The target is a bacterial dihydrofolate reductase.

Target sequence: MDIIVAVSENWGIGKSNKLLFNIPDDMARFRALSRGKTLIMGRETLESLPGGKPLPGRRNIVLTHRENYDAKGAEVVGSFKELFELLGEGIEDAALIGGGSLFSQLLSKCRKAYVTKIFAAPDADRYFPDLDADPEWVLESDEGDRYYNDLRYRFLVYSNKTPEC

Starting minibinder: QNVAEQIAELFEKFMEDNGAYDEELMEELEELAGGDEAAQKEAMEIMYDVLVENFPEDEEGSEIADFIAAVHLRAAQ

The two are predicted to dock like this:
């Protein structure tokens, strides 16, 4: 299972329901990385998608403790055990897309994190774990500086030395 | 120019190229996209629904729909 996330200079990922950054190349990268993947998300993330519906043409799995939750066509699991039993070998083709609570809880089970780092620090109230401070995570790839208007950003790939199974 | 206005321009060109241009729809979308955050979100959801419902197998249409989805996702992560 891999992570797809965009972070600020201080690892901020959001402020309420507001977009921190609009970078067209980052949106295109999300599409490229998520194509053909099984998407893993929390309930609030599903409800934030257009119309509160799963993304078409892909397998969508929602993790929630709510009973009889109508996920509008997404598969529903109630625990991490149930999630991993459902996926089996398919975990290799899964992408974790949020939210912040699931990122933190599942970080140690992920193999790679595809990180767009934007070198700006707007106010944020949600954060991704600082992978540069985590000894289990290694920067594997850095595509160098890119610019959109005055925003400097980089496409980074981190790898987990010892993913938990 | 905000993200909803950028997407509306892509959407308008796509609809013209596919013989599906609708002047009344585009006037509504332009008004919404130029409005507040709630209006901008509404504009994007209208465009998304049109693309997914009427052009589900079109590569360019799917690209615009996935752009809208990525904007929503990035706001919610």
């Amino acid at each position: 299972m891999d992570i797809i996330v965009a972070v600020s200079e201080n690892w901020g990922i959001g402020k309420s329901n507001k977009l921190l950054f609009n970078i067209p190349d980052d949106m295109a990268r999300f599409r490229a990385l998520s194509r053909g993947k099984t998407l893993i998300m929390g309930r609030e993330t599903l409800e934030s998608l257009p119309g509160g519906k799963p993304l078409p043409g892909r397998r969508n799995i929602v993790l929630t403790h709510r009973e009889n939750y109508d996920a509008k066509g997404a598969e529903v699991v109630g625990s991490f055990k149930e999630l991993f039993e459902l996926l089996g070998e398919g975990i290799e083709d899964a992408a974790l897309i949020g939210g912040g609570s699931l990122f933190s809880q599942l970080l140690s089970k992920c193999r790679k994190a595809y990180v767009t780092k934007i070198f700006a620090a707007p106010d944020a109230d949600r954060y991704f774990p600082d992978l540069d401070a985590d000894p289990e995570w290694v920067l594997e790839s850095d595509e160098g500086d890119r610019y959109y208007n005055d925003l400097r950003y980089r496409f980074l790939v981190y790898s987990n030395k010892t993913p938990e199974c | 120019q905000n993200v909803a206005e950028q997407i509306a321009e892509l959407f308008e060109k796509f609809m013209e190229d596919n013989g599906a241009y609708d002047e009344e729809l585009m006037e509504e979308l332009e008004e919404l996209a130029g409005g507040d955050e709630a209006a901008q979100k509404e504009a994007m959801e209208i465009m998304y629904d049109v693309l997914v419902e009427n052009f589900p197998e079109d590569e360019e249409g799917s690209e615009i729909a996935d752009f809208i989805a990525a904007v929503h996702l990035r706001a919610a992560q």

Every structure described here, and every gain, loss or lack of effect, was computed rather than measured.

Trial 1 introduced Met15Leu/Ala69Leu, which was expected to hurt. Binder position 15 had no steady target contact as either residue, while Leu69 lay against the target's Pro50 and Leu55, as alanine had. Binder Leu73 gained contacts, but Val52 left target Pro56 and Glu59 lost its salt bridge to target Arg35. The larger side chain at 69 may have shifted the binder, although neither change was tested alone. The starting design remained the current lead.

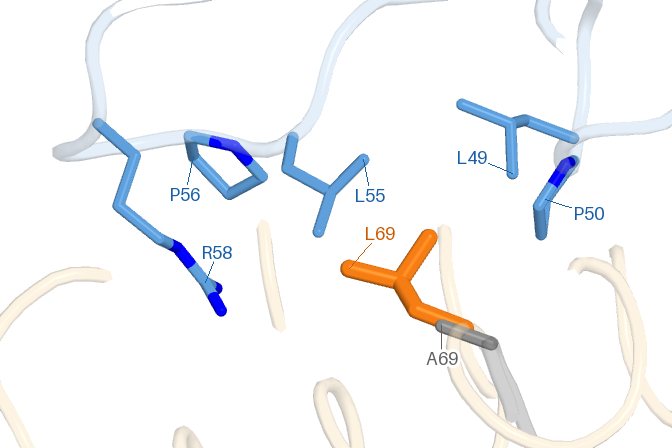
Ala69Leu near target Pro50 and Leu55, with the old side chain gray, the new one orange and target residues blue. Each close-up shows one of several predicted models, with close polar atoms joined by dashes; the text follows the consensus of the predictions, so the two can differ.

Tyr48Lys, in trial 2, was also expected to hurt. The binder's tyrosine had rested on target Pro50, whereas lysine found no lasting partner, and the contact with target Pro56 disappeared again. Aromatic rings stack well on proline, and a flexible, charged chain was probably a poor substitute.

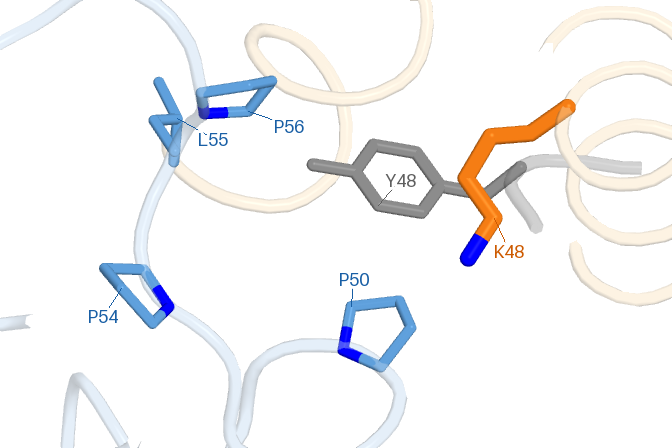
Tyr48Lys with target Pro50, Pro54, Leu55 and Pro56.

Trial 3 paired His72Met/Arg74Glu and was expected to hurt badly. The variant could not be placed reliably on the target. In the current lead, His72 touched target Ser48, Leu49 and Pro50, and Arg74 formed a salt bridge with target Asp26. Glutamate would bring one negative charge toward another, a plausible cause, though the methionine may have contributed.

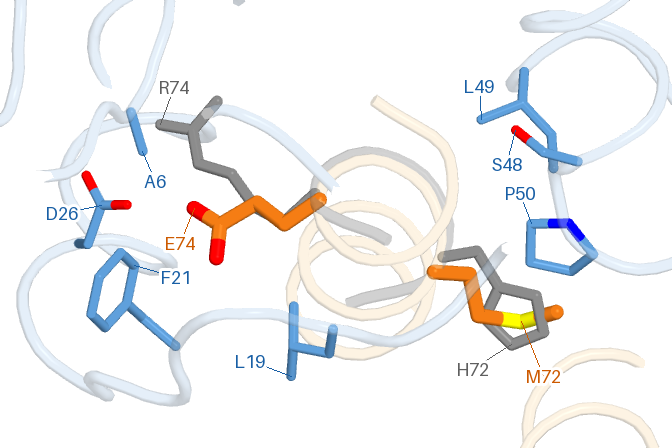
His72Met/Arg74Glu with target Asp26, Ser48, Leu49 and Pro50.

In trial 4, Met15Leu/Val71Thr was expected to hurt greatly, and no trustworthy complex emerged. Binder Val71 had leaned on target Met27, a nonpolar contact that threonine's hydroxyl might disturb. Met15Leu had left a recognizable interface in trial 1, which cast suspicion on Val71Thr without isolating it.

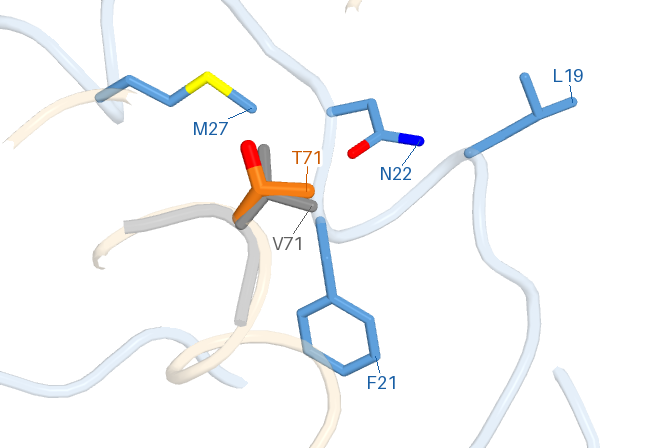
Val71Thr with target Leu19, Phe21, Asn22 and Met27.

Trial 5 made the single change Glu37Lys, expected to hurt severely. The binder's glutamate had lain against target Lys18, but with lysine there the binder's position became uncertain. Repulsion between two positive side chains was a likely explanation.

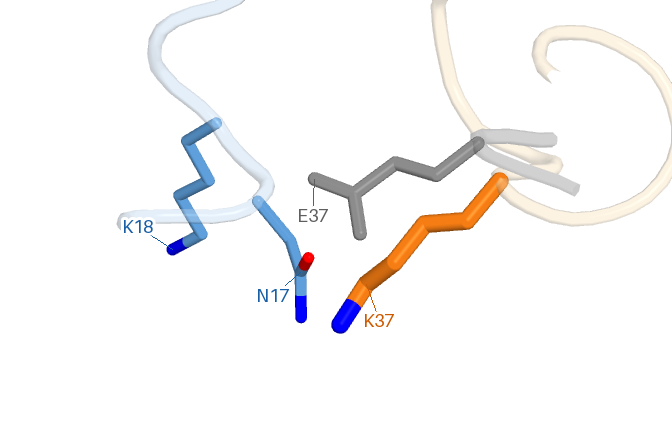
Glu37Lys with target Asn17 and Lys18.

Leu73Phe followed in trial 6 and was expected to hurt a great deal. The binder's leucine had nestled against target Phe30 and Ile97, and the variant yielded no dependable bound structure. Both side chains are hydrophobic, so the trouble probably lay in the size or rigidity of the ring.

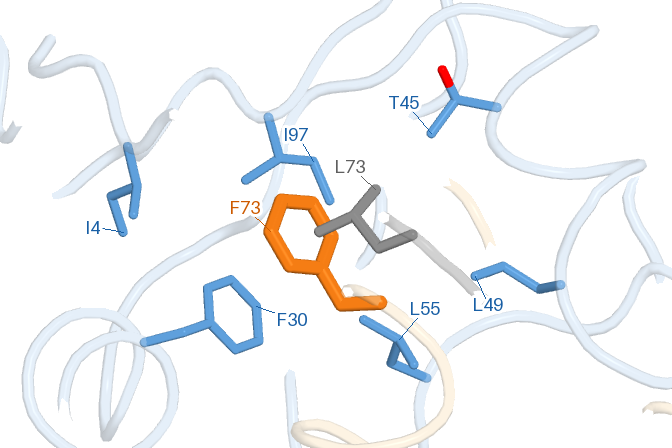
Leu73Phe with target Phe30, Leu49, Leu55 and Ile97.

Trial 7, Arg74Lys/Gln77Tyr, was expected to hurt badly and left the binding arrangement unresolved. The binder's terminal Gln77 had hydrogen-bonded to the backbone of target Ile4 and Ile97 while touching Val5 and Phe103. Tyrosine lacks that amide, and lysine keeps arginine's charge but not its broad hydrogen-bonding head for target Asp26. Either loss could have mattered.

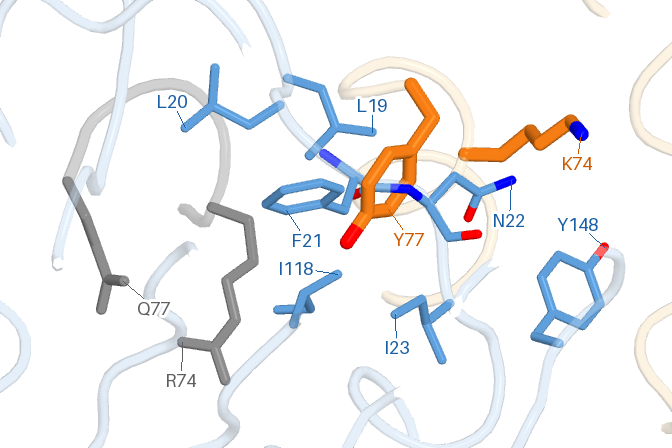
Arg74Lys/Gln77Tyr laid onto the earlier design's pose, with target Leu19, Phe21 and Tyr148.

For Glu45Val/Ile68Asp in trial 8, the expectation was that it would hurt greatly. Binder Glu45 had rested against target Pro50, which Ile68 only grazed, and the variant could not be positioned with confidence. A charge beside this nonpolar patch, or weaker helix formation by valine and aspartate, might have been responsible.

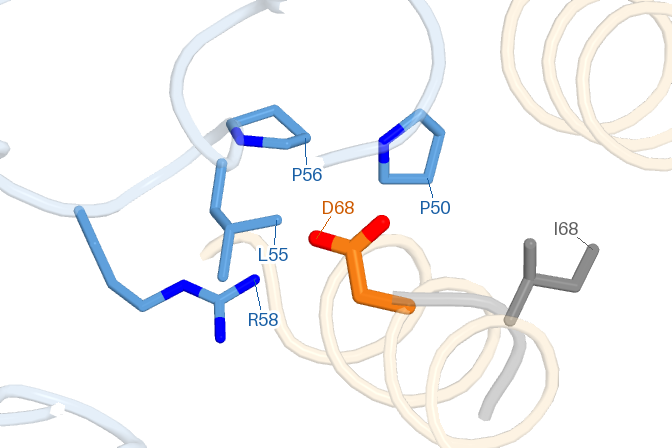
Ile68Asp laid onto the earlier design's pose, with target Pro50, Leu55, Pro56 and Arg58.

Trial 9 made the single change Glu63Leu, expected to help. On the binder's fourth helix, glutamate had touched target Arg31 without a steady salt bridge, and leucine kept the contact, perhaps suiting the arginine's hydrocarbon stem better. The binder's tail also rearranged: Gln77 gained a hydrogen bond to the backbone of target Ala6, while Ala76 lost one to target Arg126. This variant became the current lead.

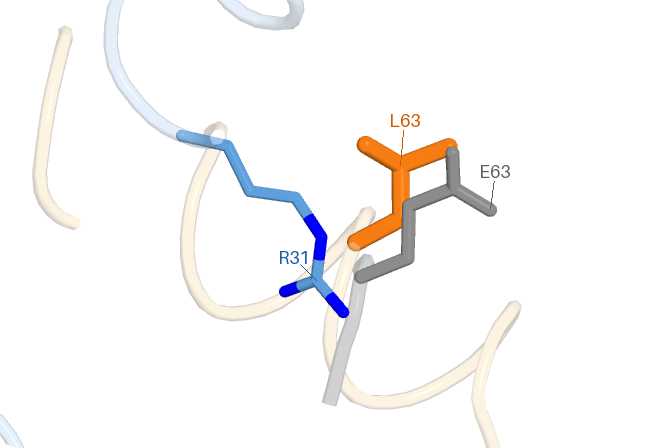
Glu63Leu with target Arg31.

In trial 10, adding Gln40Leu/His72Phe to that lead was expected to hurt severely. Binder position 40 went from no steady contact to just brushing target Leu19. Phe72 kept histidine's contacts with target Leu49 and Pro50 but not Ser48. Elsewhere, salt bridges from binder Glu37 to target Lys18 and from binder Glu59 to target Arg31 were lost. These losses may have contributed, but did not reveal which change was at fault.

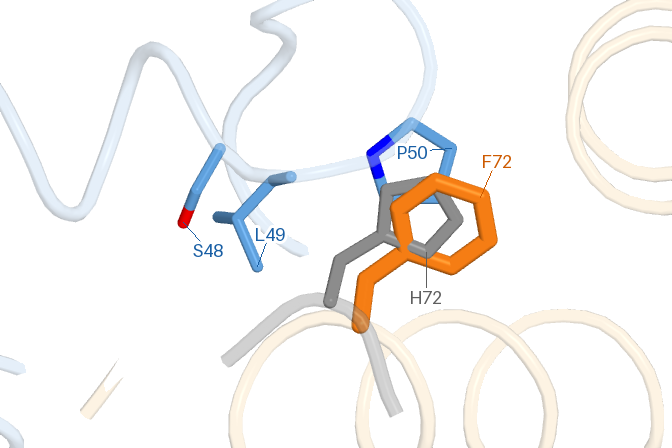
His72Phe with target Ser48, Leu49 and Pro50.

Gln77Leu, tested alone in trial 11, was expected to hurt greatly, and it gave no credible placement. The binder's glutamine had been hydrogen-bonding to the backbone of target Ile4, Ala6 and Ile97. Leucine's side chain can make none of these bonds, suggesting that this site needed a polar group despite its hydrophobic residues.

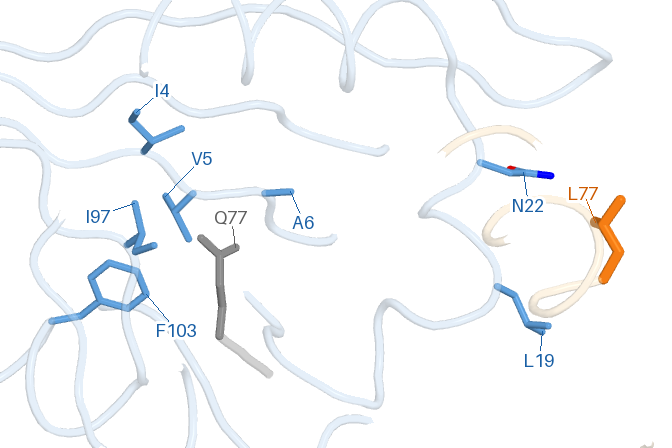
Gln77Leu laid onto the earlier design's pose, with target Ile4, Val5, Ala6 and Ile97.

Trial 12 combined Ala70Tyr/His72Phe, a pair expected to help. Tyr70 retained alanine's contacts with target Met27 and Phe30 and reached Asp26 with a hydrogen bond, while Phe72 again lay on target Leu49 and Pro50. On the binder's third helix, Glu45 and Tyr48 gained hydrogen bonds to the target backbone and Glu53 paired with target Lys53, although the salt bridge to target Lys18 was lost. The tyrosine's added reach was an attractive explanation, given how His72Phe had fared with a different partner, but it was never tested alone. Both changes joined Glu63Leu in the current lead.

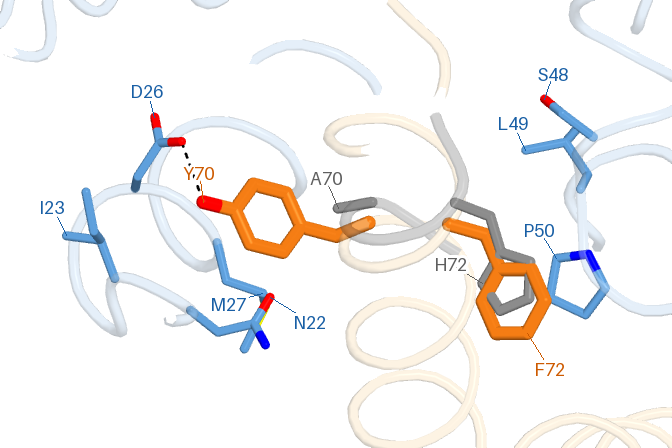
Ala70Tyr/His72Phe with target Asp26, Met27, Leu49 and Pro50.

Next, Ala75Gly/Gln77Arg in trial 13 was expected to hurt badly, with no reliable complex to inspect. Binder Ala75 had only skimmed target Gly14 and Lys15, whereas Gln77 had held its hydrogen bonds to the target backbone. Arginine may have been too long to reproduce them, and glycine may have loosened the end of the helix.

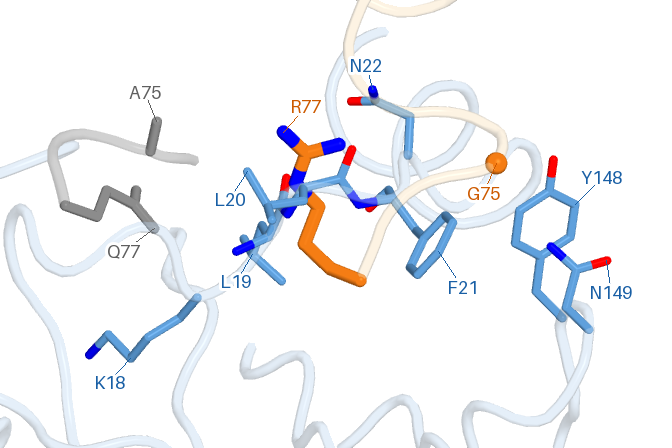
Ala75Gly/Gln77Arg laid onto the earlier design's pose, with target Leu19, Phe21 and Tyr148.

Trial 14 brought Asp49Ile/Phe67Met, expected to make little difference. Binder Asp49's salt bridge with target Lys53 gave way to a faint touch, and Met67 kept the contact with target Met27 but not Asn22. Those interactions may have been dispensable, or the changes may have offset each other. Neither was carried forward.

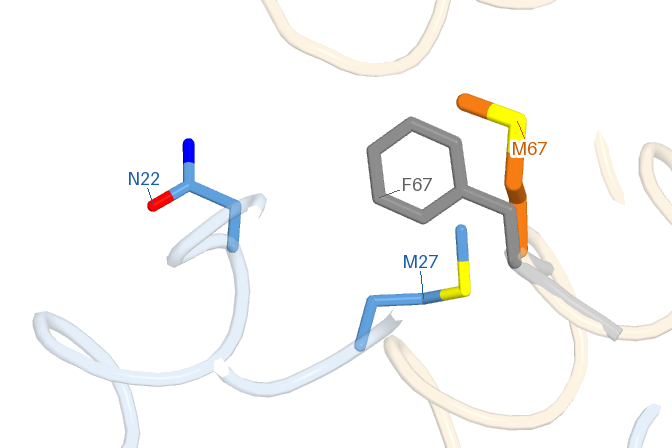
Phe67Met with target Asn22 and Met27.

In trial 15, Asp22Ser/Tyr48Phe was expected to help. Binder position 22, in a loop, had no steady target contact before or after. Phe48 gave up tyrosine's hydrogen bond to the backbone of target Pro54 but lay against Pro56 as well as Pro50, and binder Gln6 gained a hydrogen bond to target Asn22. Together with Tyr48Lys, this suggested that the ring mattered more than the hydroxyl, though Asp22Ser may have shared the credit. Both changes were kept.

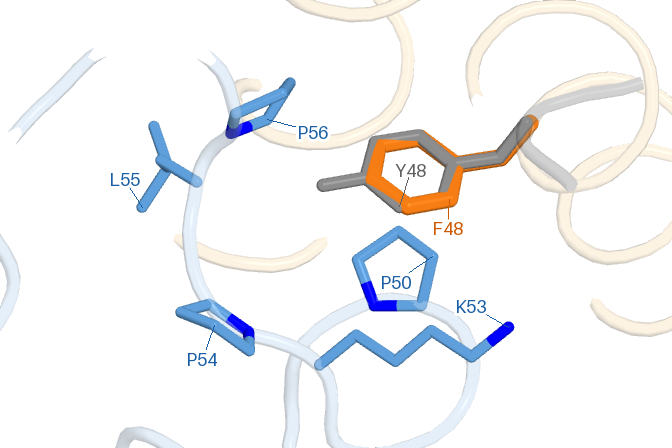
Tyr48Phe with target Pro50, Pro54 and Pro56.

The best design overall carried Asp22Ser/Tyr48Phe/Glu63Leu/Ala70Tyr/His72Phe. It was predicted to be far better than the start, with a confidently modelled interface.

Final sequence: QNVAEQIAELFEKFMEDNGAYSEELMEELEELAGGDEAAQKEAMEIMFDVLVENFPEDEEGSLIADFIAYVFLRAAQ

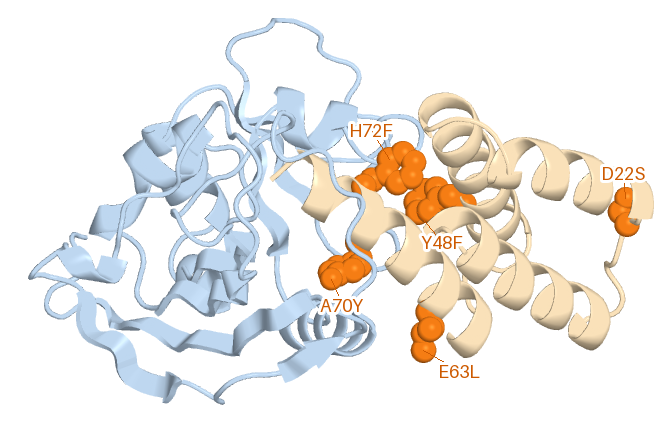
The whole final complex, with the target pale blue, the binder pale orange and side chains that differ from the start as orange spheres.

For this target, the predictions favored an interface carried mainly by the binder's fourth helix and tail. Glutamine at 77 bonded to the target backbone, arginine at 74 paired with target Asp26, and leucine at 73 fitted against target Phe30, Leu49 and Ile97. Tyrosine at 70, also reaching Asp26, was favored together with phenylalanine at 72. Around target Arg31, leucine was preferred to glutamate at binder position 63, while binder Glu59 and Asp66 supplied the salt bridges. On the third helix, an aromatic ring at 48 suited the target's Pro50 and Pro56.

The predictions disfavored lysine at binder positions 37 and 48, phenylalanine at 73, and every variant that replaced Gln77. Less certainly, because they came in pairs, they also argued against acidic residues at 68 or 74 and threonine at 71. Added bulk or hydrophobicity alone was no guide: the favored designs kept the polar anchors at 74 and 77 and adjusted the packing around them.